Designing a nanobody against BamMC406_1480

The target is the UPF0303 protein BamMC406_1480 from Burkholderia ambifaria.

Target sequence: MDIAHDLQSIGAQEQALVFPHFDPARAWALGNRMHALATARGHAIAIDIVTFGQPLFYAALAGATPDNADWVRRKRNVVAHFRRSSYAIGLRMQQAGASLADKHGLPLSDYSPHGGSFPLTVAGAGVIGSITASGLPQRADHEFVVEALCAELGQDYAALALARS

Starting nanobody, numbered sequentially rather than by an antibody scheme: QVQLVESGGGLVQAGGSLRLSCAASGFTVSNSYLGWYRQAPGKQRELVAAILWDGFTNYGDSVKGRFTISRGNAKNTVYLQMNSLSVEDTAVYYCARALDFSDNFIDLSLVDYWGQGTQVTVSS

Folding the sequences together gives this model.
């Protein structure tokens, strides 16, 4: 794994995966797409879409547990604070040899800088929420969300995907 | 060369305490995903405790509140403090390093190095 290359790729993902508009109907459509994709693959995950302060979609697939819901909460808190994907923040902290608790005063009980939460970005408004999956290895959690966003937005996932590890 | 060497196992009476150590070489513990797993006779290997590079810790349900994972960065060592031991804790305890992690930590396929294990035996 090459952290610098992955950070560059995630930056490209965050720049490309922007909604022209977003509302609860769009959240429902995206959430159902993610649910269908996870079901087809047999993923035991939790799926979450929120705007800051408002839940818009939540589903726990078969095999998901209350621990997955807590991971979702802690991952999305990173996006809310940094306006970047939780994987990007985690990779930056790992590269710097630092933790969120030491560097930013953010307790690990509330913040998980690990892959799976992605900024919900709207053209002209910026980051307004997050799209989160949790229950796979963290790189796979991140890429699941990115793949679903690519399908929803008509973007080429093969072009935006992280390098195979 | 990556190596993980467990120590501190042994015989202990129920209600007692034991501290396991895992000395690591070939990599830095403070920048890694590390864990303790155990395997009792006739059972599958199961997570006991994990510590992530950022310091986050997670525990198997049966040990939560009784066991504590920690690391000593100066000694490049991971520790497992085991309190209030019972006969159900009798197992071989393995130190492990993983390439990545998942929420449930059950996925043993993510482990790339295992220690040789240390026996813990709890007598009633």

All structures and outcomes here are computed predictions, and none has been confirmed by experiment.

What do the replacements W53N and D103Y do? Binder Trp53 in CDR2 lies against target Gly90, Met93, Gln94, Pro113 and His114, while Asp103 in CDR3 hydrogen bonds to target Asn68, Ser134 and Gly135.

Result: The variant ranks about the same, and the baseline stays. Asn53 only grazes the target, and Tyr103 rests on target Trp71 and Gly135 without the hydrogen bonds. The contacts do not explain why these losses cost so little.

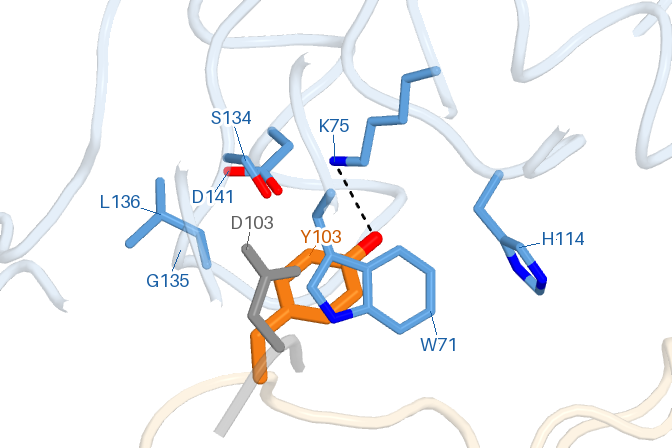
D103Y, with the old side chain gray, the new one orange, and target residues including Trp71 and Gly135 blue. Here and below, any dashes link polar atoms that lie close in one sampled model; a bond that most other predictions lack is treated as absent in the text.

How do Y33F, F56Y and D103E fare? Tyr33 in CDR1 hydrogen bonds to target Gln138, Phe56 in CDR2 contacts target Trp71, Arg74 and Leu108, and binder Asp103 sits near the like-charged target Asp141.

Result: Computed binding goes up, and this becomes the baseline. Glu103 keeps the aspartate's hydrogen bonds and adds a salt bridge to target Lys75. Phe33 loses its hydrogen bond, and Tyr56 retains the Trp71 contact. Glutamate's longer reach plausibly helps, though no replacement is tested alone.

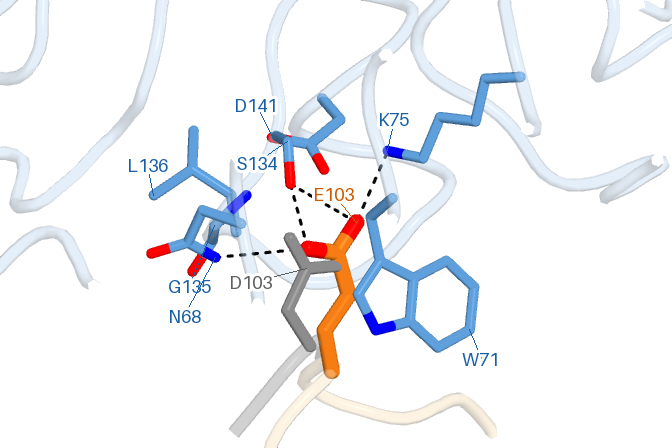
D103E with target Asn68, Lys75, Ser134 and Asp141.

What follows from S102P, S109G and V111I in CDR3? Binder Ser102 brushes target Leu136 and Pro137, while the other two make no lasting contact.

Result: The variant is inferior by the score. Pro102 meets target Pro137, but binder Phe101 loses its packing against target Trp71 and His114. Changed backbone flexibility may shift the loop.

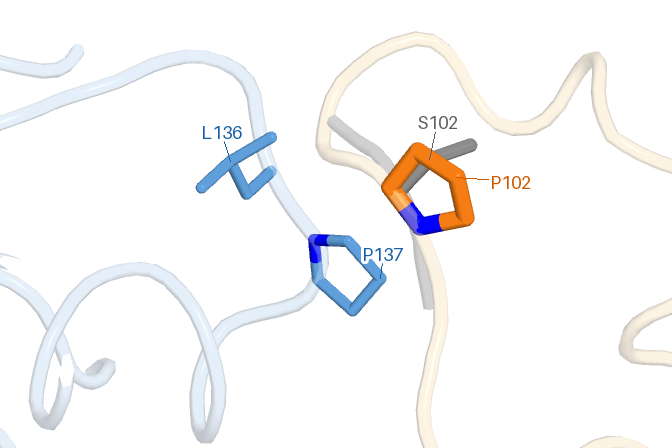
S102P beside target Leu136 and Pro137.

What happens with Y56E and L110K? Binder Tyr56 leans on target Trp71, and Leu110 in CDR3 on target Pro137.

Result: Computed binding goes down sharply, and the nanobody cannot be placed reliably. Both replacements put charge against largely nonpolar rings, a likely mismatch.

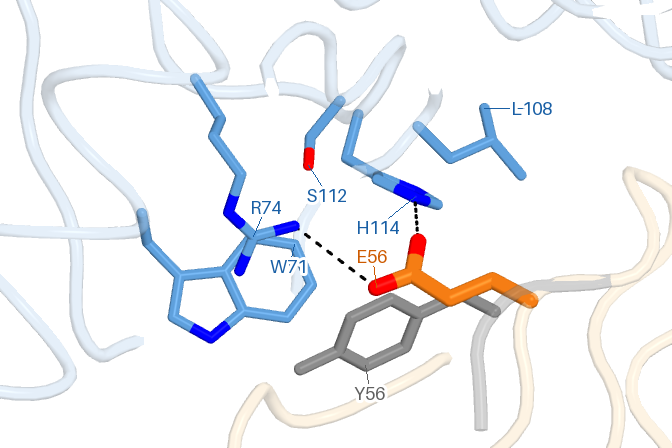
Y56E with target Trp71, Arg74 and Leu108.

How do N31T, S32N and E103P compare with the baseline? In CDR1, the Asn31 backbone hydrogen bonds to target Gln94 and Ser32 has no stable partner. Binder Glu103 bonds to target Asn68, Lys75, Ser134 and Gly135.

Result: This variant ranks worse. Thr31 keeps the backbone bond, but Pro103 only packs against target Trp71 and Gly135. Losing the glutamate's polar contacts may contribute.

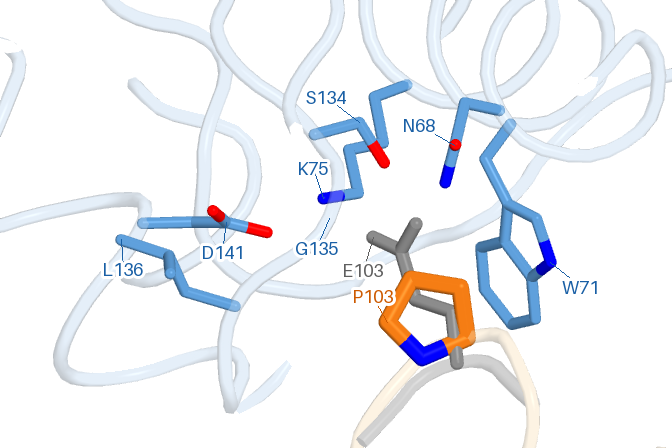
E103P with target Trp71, Lys75 and Gly135.

What is the effect of W53V and D100F? Binder Trp53 covers the patch around target Met93. Asp100 in CDR3 touches target Pro137 and hydrogen bonds to the backbone of Gln138 and Arg139.

Result: The pair is far inferior by the score, with no dependable binding geometry. Phenylalanine's side chain cannot make those bonds and valine covers less surface, so either could be responsible.

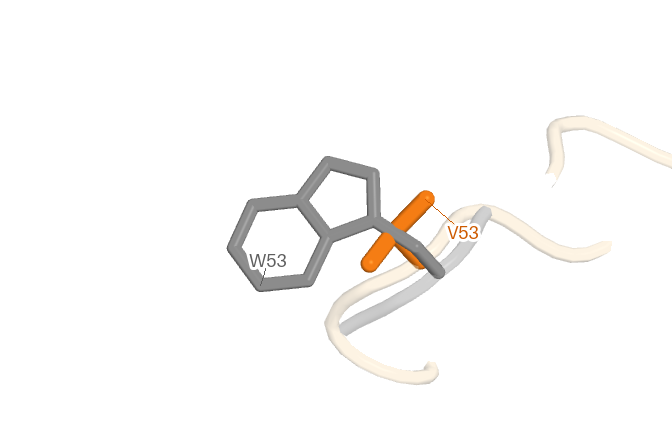
W53V, with the old binder laid onto the new pose.

What about G55W and E103T? Gly55 in CDR2 lightly touches target Leu108, and binder Glu103 pairs with target Lys75.

Result: The variant ranks far worse, and its placement is uncertain. Tryptophan may strain a turn suited to glycine, while threonine probably lacks the reach for glutamate's partners.

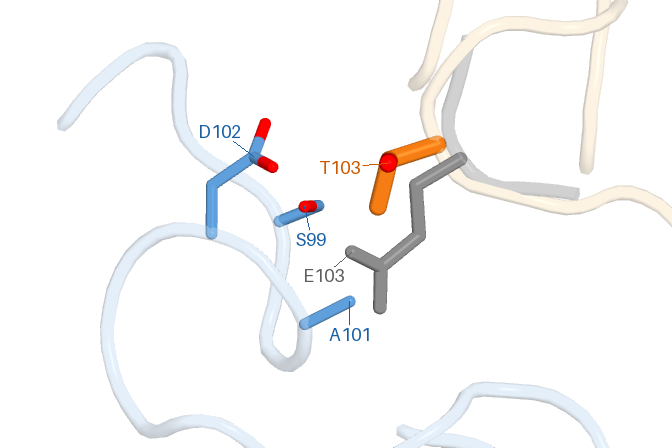
E103T with target Ser99, Ala101 and Asp102, the old binder laid onto the new pose.

Where do L52Y, W53I and E103S lead? Leu52 in CDR2 contacts target His114, its neighbor Trp53 covers target Met93 and Gln94, and binder Glu103 holds its polar network.

Result: Computed binding goes down steeply, leaving no trustworthy pose to inspect. Reshaping CDR2 while shortening residue 103 may disturb two contact areas at once.

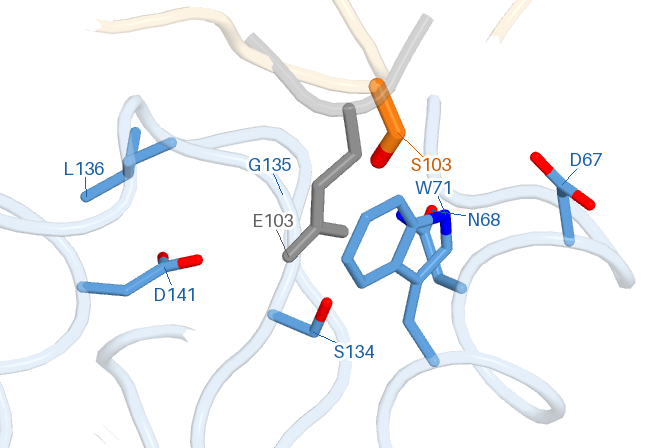
E103S with target Asn68, Trp71 and Ser134.

What do N31T, N58G and N104D bring? Binder Asn31 bonds through its backbone to target Gln94. Asn58 in CDR2 and Asn104 in CDR3 have no regular target partners.

Result: The variant is slightly superior by the score and becomes the baseline. Thr31 keeps the bond and also packs against Gln94. That may help, as might indirect effects of the other two replacements.

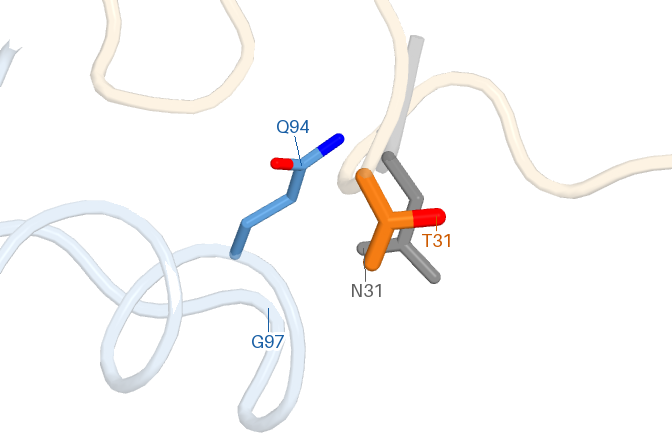
N31T beside target Gln94 and Gly97.

How does the design respond to L34M, L99R and E103P? Leu34 in CDR1 makes no persistent contact, Leu99 in CDR3 skims target Met1, and binder Glu103 bridges to target Lys75.

Result: It ranks worse. Arg99 hardly engages the target, Pro103 gives up the polar network, and binder Thr31, Leu52 and Tyr56 lose contacts. The cost may be spread across several loops.

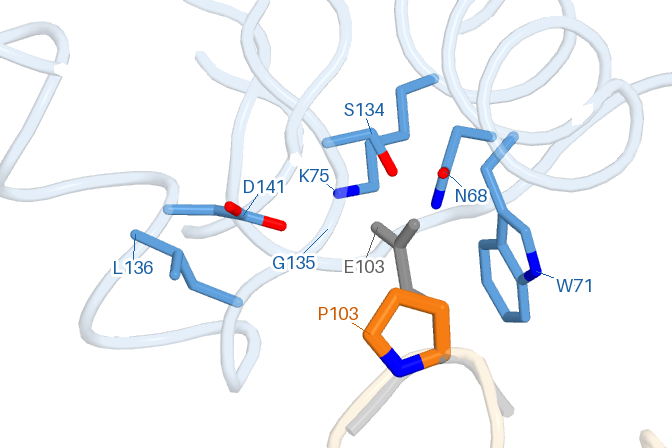
E103P with target Asn68, Lys75 and Ser134.

What if E103P comes with D104N and V111I? Of these binder residues, only Glu103 consistently touches the target, around Lys75 and Ser134.

Result: The score is essentially level, and the baseline stays. Pro103 again trades the polar bonds for packing on target Trp71 and Gly135. The contacts leave unclear why that is tolerated here.

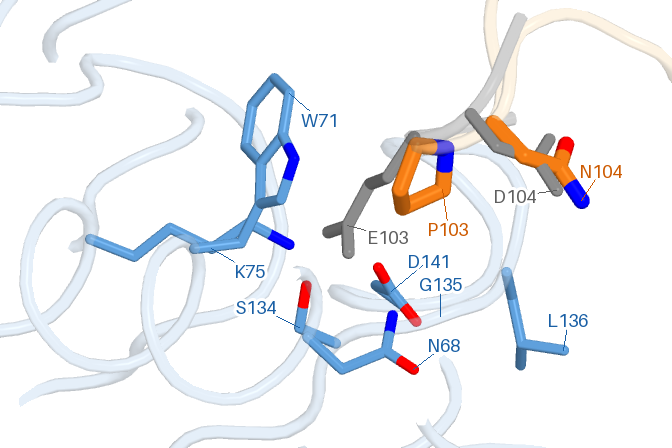
E103P and D104N with target Trp71, Lys75 and Gly135.

What comes of L34M, G58N and E103S? Binder Leu34 and Gly58 lack stable target contacts, whereas Glu103 reaches target Asn68, Lys75 and Ser134.

Result: Computed binding goes down. Ser103 keeps only the contact with target Trp71, probably because serine is too short to reach the polar partners.

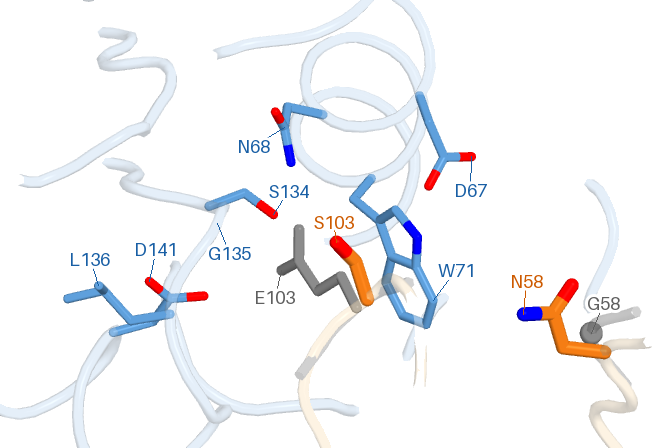
E103S and G58N with target Asn68, Trp71 and Ser134.

How do E103P and V111I perform with binder Asp104 left in place? Again, Glu103 bonds around target Ser134 and Val111 has no firm contact.

Result: The variant is inferior by the score. Pro103 packs as before and gains a backbone hydrogen bond to target Trp71, apparently too little compensation. The earlier level variant differs only by D104N, which hints that asparagine suits a neighboring proline better.

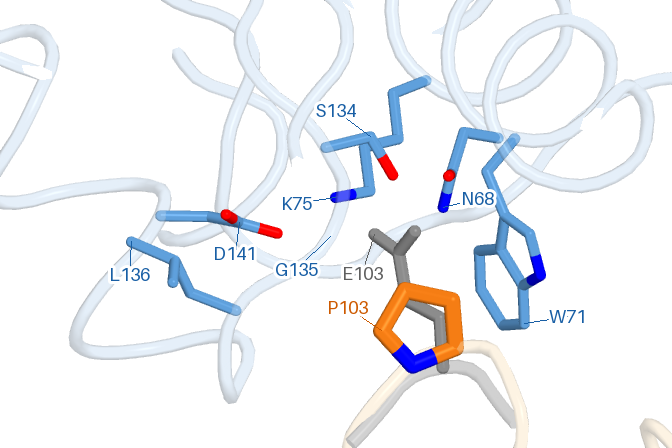
E103P with target Trp71, Ser134 and Gly135.

What do D54N and E103Y change? Asp54 in CDR2 hydrogen bonds to target His114 and touches target Ser99 and Leu108. Binder Glu103 pairs with target Lys75.

Result: This pair ranks much worse and yields no convincing pose. Removing acidic groups from two contact areas may be the cause, as may tyrosine's bulk.

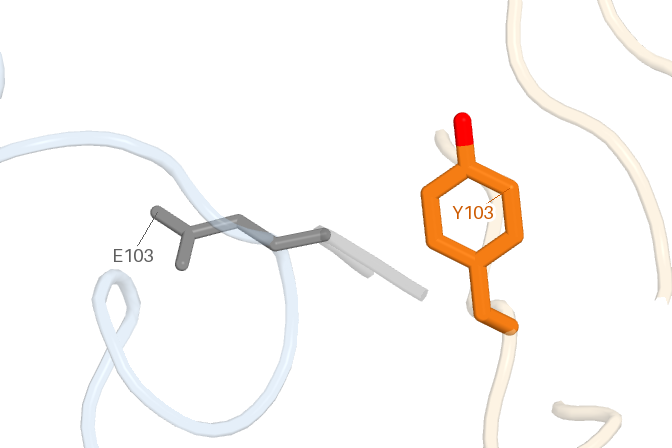
E103Y, with the old binder laid onto the new pose.

How do T31F, W53F and E103Q turn out? Binder Thr31 contacts target Gln94, binder Trp53 covers target Gly90, Met93, Gln94 and His114, and binder Glu103 has its salt bridge and hydrogen bonds.

Result: Computed binding is about unchanged, so the baseline stays. Phe31 keeps the backbone bond and meets target Gly97, and Phe53 covers the same patch as tryptophan. Gln103 loses the salt bridge but hydrogen bonds to target Asp67, Ser134 and Gly135. A long neutral amide may compensate by keeping polar bonds while avoiding repulsion from target Asp141.

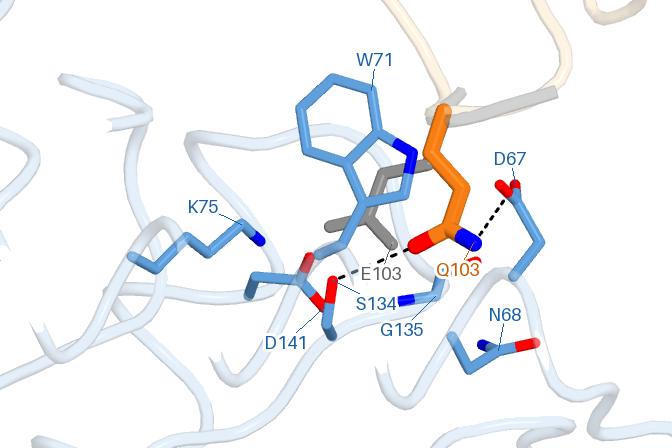
E103Q with target Asp67, Ser134 and Asp141.

What do I106G and V111I do? Neither CDR3 residue is in steady contact with the target.

Result: The variant ranks better and becomes the baseline. The new residues do not engage the target either, so contacts cannot explain the gain. Glycine may let the loop settle more easily, but its effect is not separated from that of Ile111.

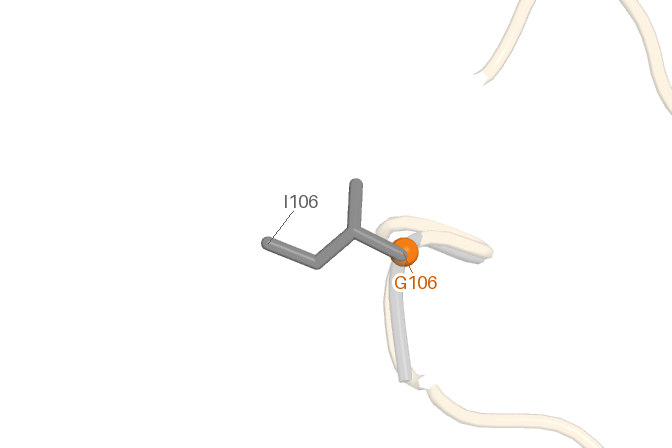
Close-up of I106G.

What is the outcome of F33S and D107M? Binder Phe33 just grazes target Gln138, and Asp107 in CDR3 brushes target Pro137.

Result: By the score the variant is greatly inferior, and its position on the target is unresolved. Such light contacts do not account for this; one or both residues may support the loops internally.

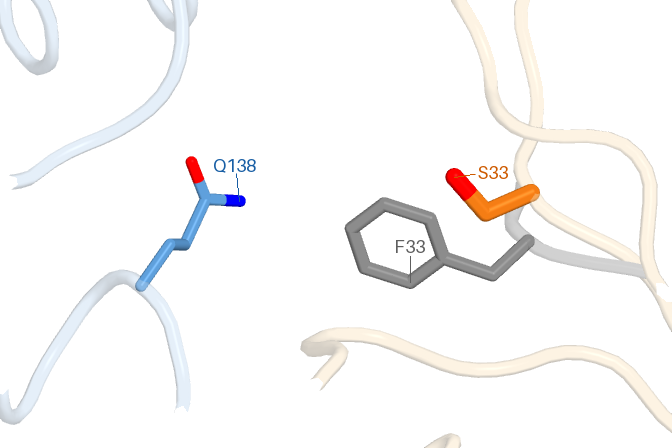
F33S beside target Gln138.

What happens when E103Y joins L110F? Binder Glu103 bonds around target Ser134, and binder Leu110 rests on target Pro137.

Result: Computed binding goes far down, with no reliable arrangement of the complex. The larger rings may crowd the interface, in addition to removing the glutamate's bonds.

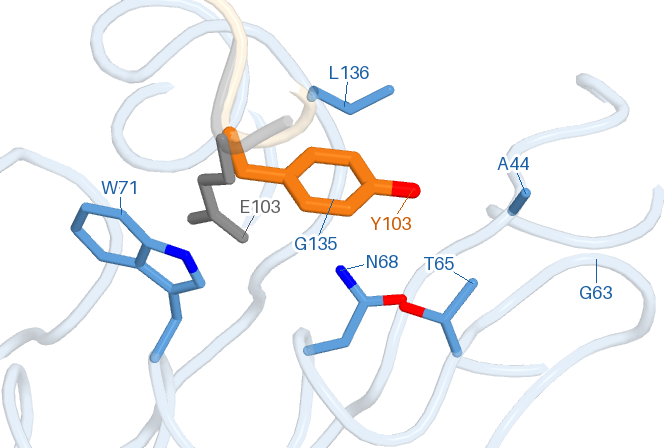
E103Y with target Asn68, Trp71 and Gly135.

How do F33L, E103P and L108I fare? Binder Phe33 skims target Gln138, binder Glu103 holds its polar network, and the binder's own Leu108 in CDR3 has no lasting contact.

Result: The variant ranks far worse. Leu33 loses touch with the target, Pro103 offers only packing, and binder Thr31 loses its bond to target Gln94. The drop exceeds those of the other Pro103 variants, suggesting that the accompanying replacements or the changed baseline matter too.

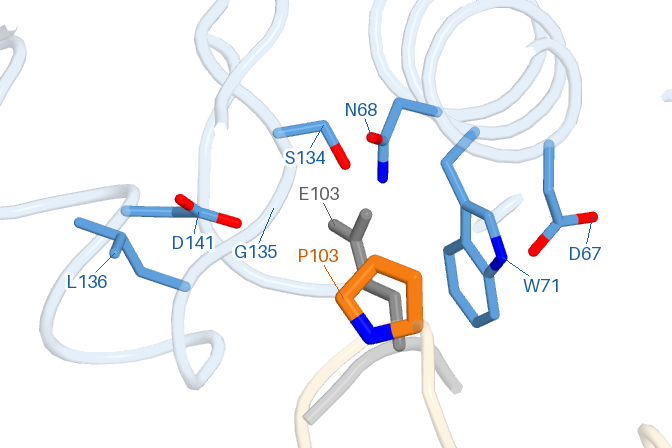
E103P with target Asp67, Trp71 and Gly135.

The best design is the baseline reached with I106G and V111I, which also carries N31T, Y33F, F56Y, N58G, D103E and N104D. It ranks far better than the start, and its interface is predicted with moderate confidence.

Final sequence: QVQLVESGGGLVQAGGSLRLSCAASGFTVSTSFLGWYRQAPGKQRELVAAILWDGYTGYGDSVKGRFTISRGNAKNTVYLQMNSLSVEDTAVYYCARALDFSEDFGDLSLIDYWGQGTQVTVSS

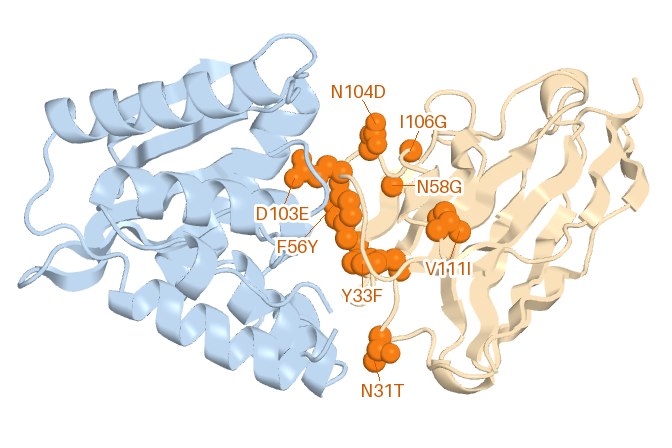
The final complex, with the target pale blue, the binder pale orange and side chains that differ from the start as orange spheres.

The predictions favor an interface carried by CDR2 and CDR3. At binder position 103 they prefer a long polar side chain: glutamate reaches target Asn68, Lys75, Ser134 and Gly135, and glutamine appears tolerable. Binder Asp100 bonds to the target backbone at Gln138 and Arg139, aromatic Phe101 lies against target Trp71 and His114, and nonpolar Leu110 covers target Pro137. In CDR2, the favored set is Leu52 and Asp54 at target His114, a ring at 53 over target Gly90 and Gln94, and another at 56 against target Trp71. In CDR1, Thr31 adds a backbone bond to target Gln94.

The predictions generally disfavor short, rigid or bulky residues at binder position 103. They also go against variants that put charges at 56 and 110, place valine or isoleucine at 53, or remove the ring at 33. Positions without target contacts, such as 106 and 111, can still matter. Because every variant combines replacements, each preference for a single position remains an inference.